Engineer: My target is the fungal monooxygenase nsrQ, possibly a single domain of it: MPAPAEVQAATLEKFIQGWAGWTPDGFLANWSEDCTQKTLPFSSGVPLRTRADTEKLFPVLMSLMSNFTLDIHNVVHDAPQGKAVIYALTKADTPFGPYRNEHAIFLWFNEIGDRVQKIEEMFDAVVMQEFLPKLDKYVADNKMQLGAKFS

My starting nanobody is: QVQLQESGGGLVQAGGSLRLSCAASEHTDSIQSVGWFRQAPGKEREFVAAIRVIGGTTYYADSVKGRFTISRDNAKRTQYLQMSSLKPEDTAVYYCAAIKNYVPNFRVSKVDYWGQGTQVTVSS

The predicted pose of the binder on its target:
């Protein structure tokens, strides 16, 4: 049986709050230990990212993105199947120009419903095609390490 | 540009109830949260209640939990604050507020649009 709908809804709200707070610990607080993230579309070939990969990636990535803002456009919650979809817009400033993105994020709750256990995330592909080379160049030029792939 | 118009303020005896309303003008802005703040004489403006436009999650200041209820009619772009068990310390000018970005905490500095305010006076 799936967890109660209200437990799932509370977890969903906490996930969005952690995202908006824009710190590595805040973002990951609502991930289960075995949570994974997969970048969509599947044809991109981007490897599955584990919680451990994200713990390495986010401190560096988030340090490069200031004045982060989040706009939630829509949420669909399918409590009987223990999943939800968030459609959102993000903005930030970086040393190599403004960042703006658009997200469809598919979330699966764990059995208890108190954590997110699986994420599949579609980014704006045009944005990522322009952003990733700039990010990679900046990281290389400044002798930084991301520790895992962002996308 | 969003214009907010409050109504429903007034004088009420302690233990009584009031319902505040706030309607927003037609606009194209993405509004993430709407809510109410208040300012008592000689005090700073403080958070009272908020509701997420998407999903309807509600938030309350500790001083009003269990006594006040915020709701919203998205089709009318109108939010309501049902105030019950009113106390003299609830006396203040109540301001309708709208916030464009998703914020985890409701602070005066995060508000993008304010109403003109409506006086609520609670007599003992």

How does it sit?

Analyst: Every structure and outcome here is predicted, with no binding measured. Numbering is sequential along each chain. The binder covers a helical stretch of the target, Leu12 to Gly21, and a strand, Thr69 to Val75. In CDR1, Gln32 hydrogen-bonds to the backbone of target Ile72. In CDR2, Arg52, Thr57 and Tyr59 gather around target Glu13, while Ile54 lies along the strand. In CDR3, Asn101 rests against target Thr69, and Tyr102 spans helix and strand.

Engineer: Would S30E/G55L help or hurt the interaction with the target?

Analyst: Help, by prediction, so this mutant becomes the parent. Gly55 has no stable contact, whereas Leu55 reaches a hydrophobic patch of target Leu12, Ile16 and Val75. Binder Thr57 also gains a hydrogen bond to target Glu13. Ser30 grazes target Asp71, and Glu30 has no lasting partner. Leucine looks the likelier contributor, but neither mutation is isolated.

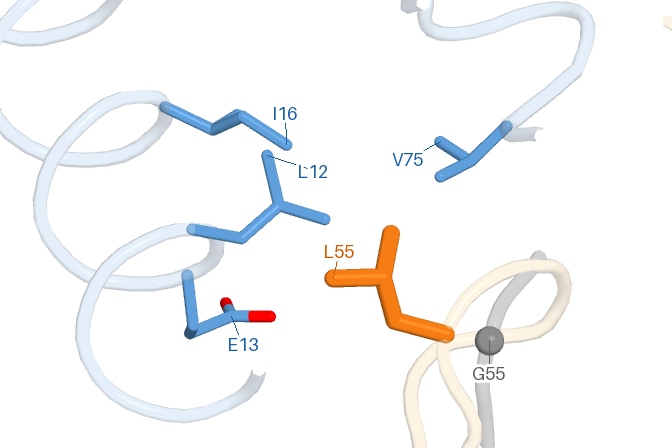
G55L beside target Leu12, Glu13, Ile16 and Val75, with the old side chain gray, the new one orange and the target blue. Here and below, any dashes link polar atoms that lie close in one sampled model; some don't hold up in repeat predictions, and the text doesn't count them.

Engineer: Can L55E/Y59K be regarded as beneficial for engagement of the target?

Analyst: No, it is predicted to be highly detrimental, with no reliable pose. Leu55's hydrophobic patch probably suits a carboxylate poorly, and lysine may not reproduce Tyr59's hydrogen bonds to target Glu13 and Gln17. Either mutation could be responsible.

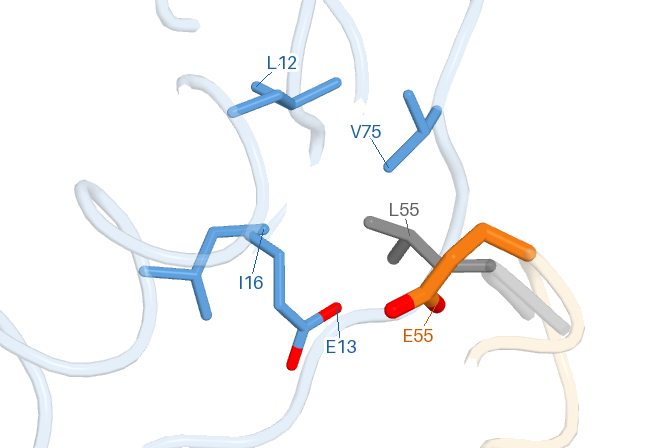
L55E laid onto the parent's pose, with target Leu12, Glu13, Ile16 and Val75.

Engineer: Would ordering R52I give me a better binder than I have now?

Analyst: No, a far worse binder is expected. Arg52 forms a salt bridge with target Glu13, which a short, uncharged isoleucine cannot supply. The mutant has no dependable placement, suggesting that this charge pair helps anchor the nanobody.

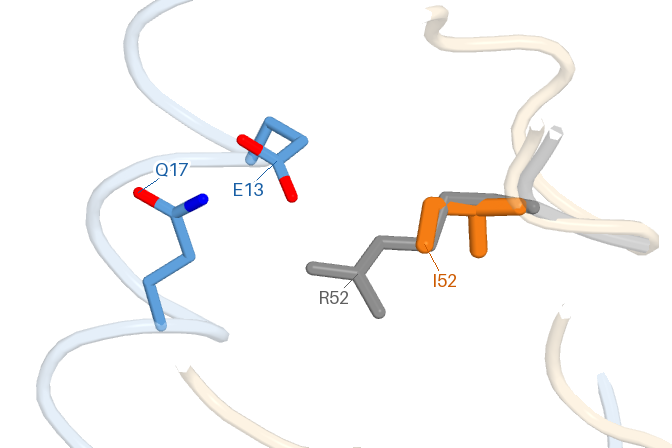
R52I with target Glu13 and Gln17.

Engineer: Would I54W/L55M help or hurt?

Analyst: Hurt, in the model. Ile54 lies against target Ile72 through Val75; tryptophan keeps Ile72 and Val75 and adds Ile16, but leaves His73 and Asn74. Met55 retains only Leu12 of leucine's patch. Binder Thr57 also lets go of target Glu13, and Tyr59 loses its hydrogen bond to Gln17. The bulky indole may displace CDR2, though methionine could share the blame.

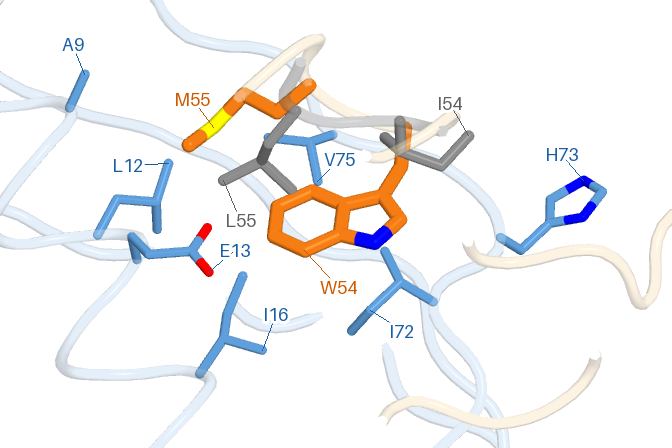
I54W/L55M with target residues including Leu12, Ile16, Ile72 and Val75.

Engineer: Can Q32N be regarded as beneficial?

Analyst: Yes, it is predicted to be beneficial, and it joins the parent. Gln32 rests against target Asp71 and Ile72. Asn32 keeps the hydrogen bond to Ile72's backbone and adds one to Asp71. Being one methylene shorter apparently places the amide better, even though binder Ile54 and Asn101 give up some packing on the strand.

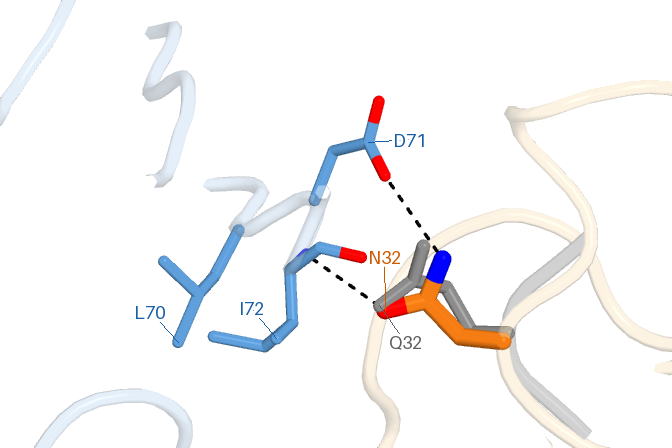
Q32N with target Leu70, Asp71 and Ile72.

Engineer: Would ordering Y102A give me a better binder?

Analyst: No, the prediction is a much worse one. Tyr102 hydrogen-bonds to target Glu13 and nestles against it, Ile16, Gln17, Ala20, Leu70 and Ile72. Alanine keeps only the packing and backbone hydrogen bond with Leu70. Binder Asn32 also loses its hydrogen bonds, while Glu30 picks up target His73. The ring seems both to fill the space between helix and strand and to position neighboring loops.

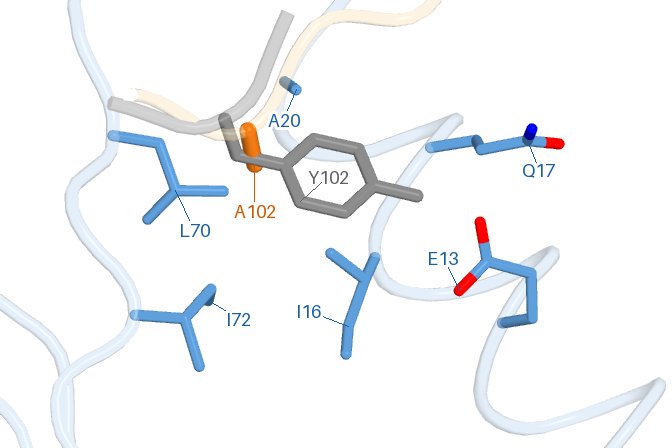
Y102A with target Glu13, Ile16, Gln17, Ala20, Leu70 and Ile72.

Engineer: Would N101L help or hurt the interaction?

Analyst: Help, as computed, and it is carried forward. In the parent, Asn101 only brushes target Thr69, Leu70 and Asp71. Leucine settles against Thr69 and Asp71, plausibly covering the carbon portions of these polar residues. Binder Glu30 now touches and hydrogen-bonds to target His73, although it comes near the like charge of Asp71.

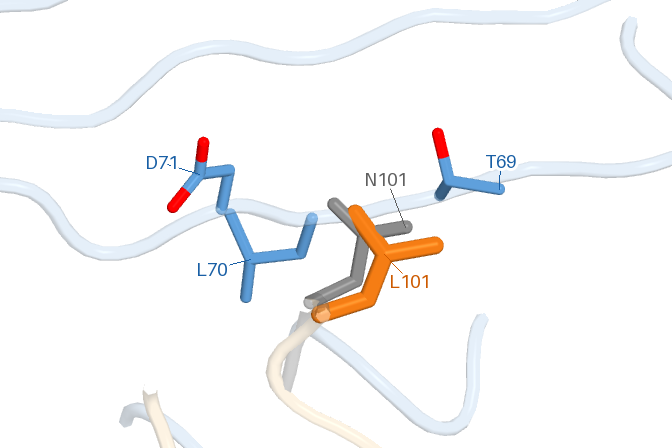
N101L with target Thr69, Leu70 and Asp71.

Engineer: Can I99F be considered beneficial for engagement?

Analyst: No, it is predicted to be inconsequential, so the parent keeps Ile99. Neither side chain makes lasting contact with the target, which probably explains why the larger ring changes so little.

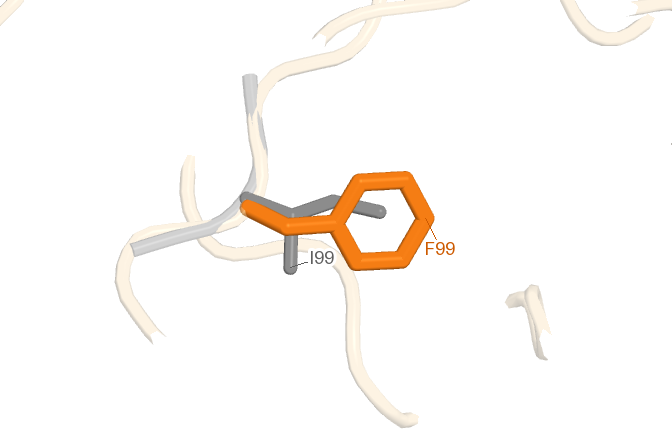
I99F, with no target residue near enough to draw.

Engineer: Would N32R/Y102R give me a better binder than I have now?

Analyst: No, a far worse one is expected, and its pose is uncertain. Asn32 hydrogen-bonds to the strand, while Tyr102 lies among largely nonpolar target residues. Despite the nearby acids, target Asp71 and Glu13, arginine may be too long for the first site or too charged for the second.

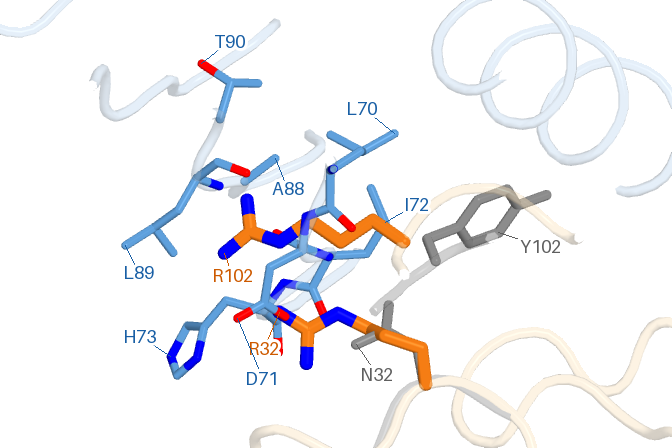
N32R/Y102R laid onto the parent's pose, with target Leu70 to His73 and Ala88 to Thr90.

Engineer: Would N32Q help or hurt?

Analyst: Hurt badly, according to the prediction. Like asparagine, glutamine here hydrogen-bonds to target Asp71 and the Ile72 backbone and touches Ile72. The only loss is a backbone hydrogen bond that the parent's Pro104 makes with target Gln17. The direction agrees with Q32N, but the contacts do not explain the size.

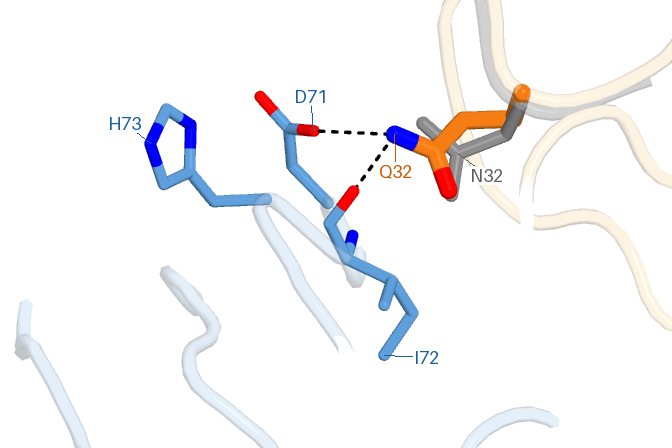
N32Q with target Asp71, Ile72 and His73.

Engineer: Can E30F/Y102N be regarded as beneficial?

Analyst: No, it is modelled as strongly detrimental, without a trustworthy pose. Phenylalanine cannot make Glu30's hydrogen bond to target His73, and asparagine is probably too small to span helix and strand like Tyr102. Y102A suggests that losing the ring could suffice, leaving E30F's share unknown.

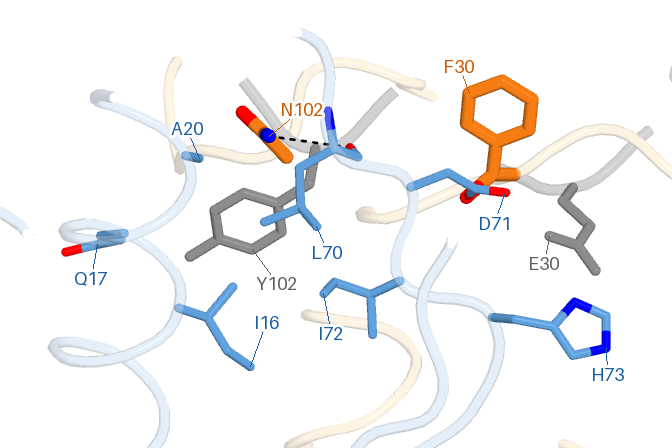
E30F/Y102N with target Ile16, Gln17, Ala20 and Leu70 to His73.

Engineer: Would ordering R52K give me a better binder?

Analyst: No, it is predicted to bind far worse. Lysine keeps the charge, but Arg52's salt bridge to target Glu13 fades to a glancing contact. Binder Pro104 also loses its contacts with target Gln17, Ala20 and Gly21. Together with R52I, this suggests that the site needs arginine's reach and forked guanidinium group as well as its charge.

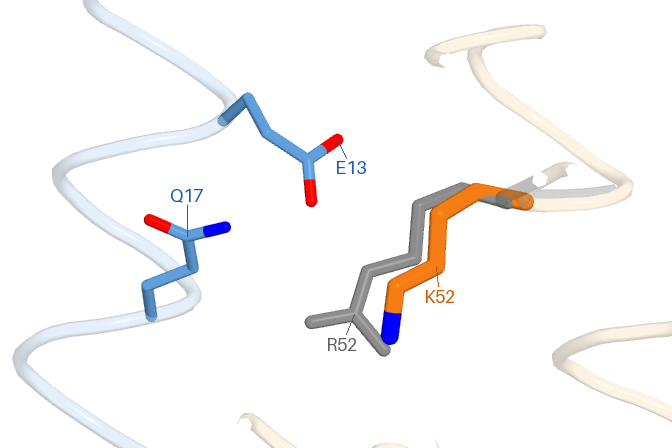
R52K with target Glu13 and Gln17.

Engineer: Would N32S/Y102W help or hurt?

Analyst: Hurt greatly, in a prediction that finds no convincing placement. Serine may fall short of Asn32's partners on the strand. Tryptophan is bulkier than Tyr102 and lacks its hydroxyl for bonding to target Glu13. The two effects cannot be separated.

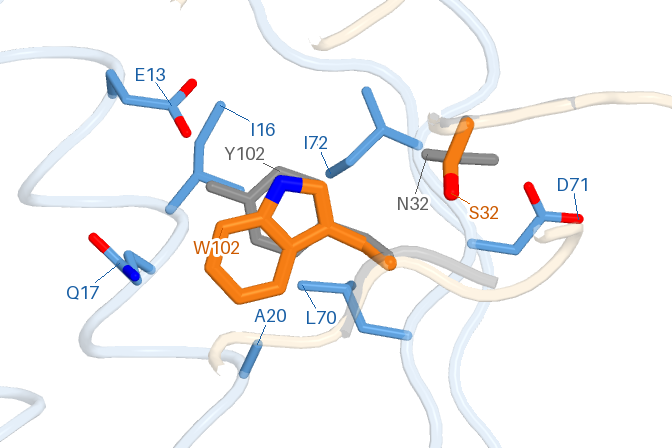
N32S/Y102W laid onto the parent's pose, with target residues including Glu13, Ile16, Asp71 and Ile72.

Engineer: Can N32T/Y102F be counted as beneficial?

Analyst: No, it is computed to be very detrimental, and the pose is again unresolved. Phenylalanine preserves Tyr102's ring but not its hydrogen bond to target Glu13, while threonine lacks the amide that Asn32 offers the strand. With both changed, this does not establish that the tyrosine hydroxyl is essential.

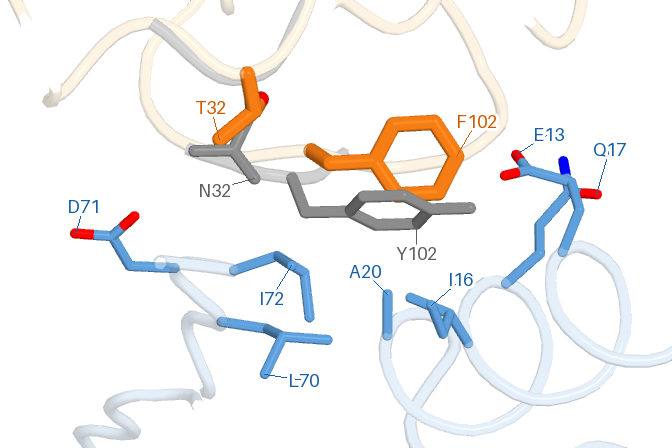
N32T/Y102F laid onto the parent's pose, with target residues including Glu13, Leu70, Asp71 and Ile72.

Engineer: Would ordering L55V give me a better binder?

Analyst: No, a worse one is predicted. In this parent, Leu55 leans on target Leu12 and Glu13, whereas valine touches Val75 instead. Binder Thr57 loses its hydrogen bond to Glu13, although Tyr59 gains packing there. Valine seems too short to reach the helix.

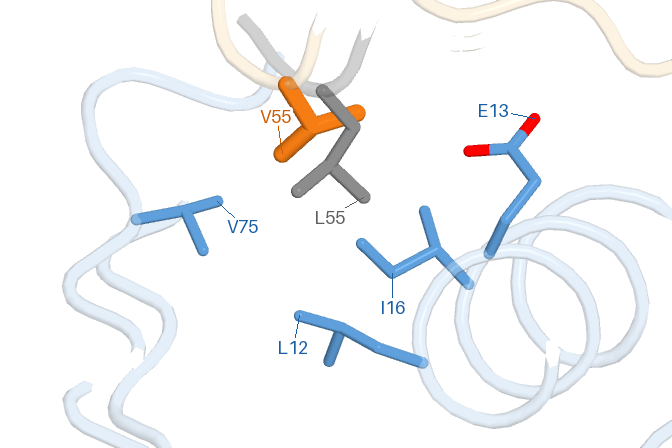
L55V with target Leu12, Glu13, Ile16 and Val75.

Engineer: Which design comes out best overall?

Analyst: The one carrying S30E/Q32N/G55L/N101L, predicted to be far better than the start, with a confidently modelled interface: QVQLQESGGGLVQAGGSLRLSCAASEHTDEINSVGWFRQAPGKEREFVAAIRVILGTTYYADSVKGRFTISRDNAKRTQYLQMSSLKPEDTAVYYCAAIKLYVPNFRVSKVDYWGQGTQVTVSS

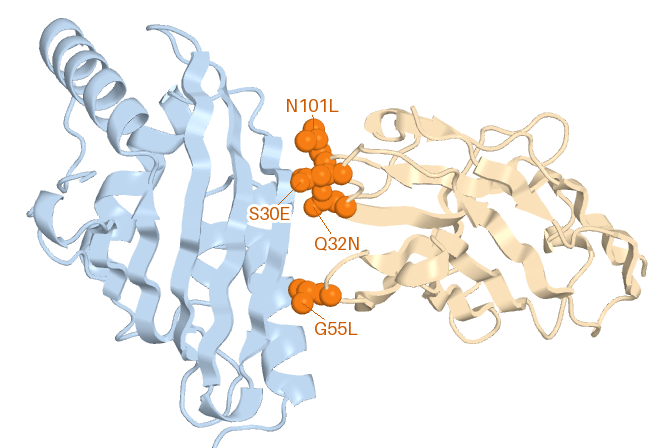
The final complex, with the target pale blue, the binder pale orange and the side chains of S30E/Q32N/G55L/N101L as orange spheres.

Engineer: What does this target want from a binder?

Analyst: The predictions favor gripping helix and strand together. Target Glu13 is the polar hub, taking a salt bridge from binder Arg52 and hydrogen bonds from Thr57, Tyr59 and Tyr102. Tyr102 also links the two surfaces through its ring and its backbone bond to target Leu70.

Along the strand, they favor a short amide at binder position 32 and leucine at 101, with Ile54 covering target Ile72 and Val75. On the helix, they favor leucine at 55, with Pro104 against target Ala20 and Gly21. Binder Glu30 meets target His73, but its own value is never isolated.

They argue against replacing Arg52, even with lysine, removing Tyr102's ring, lengthening Asn32 or shortening Leu55. Extra bulk at 54 and charge at 55 or 59 look risky too, though that evidence comes only from paired mutations.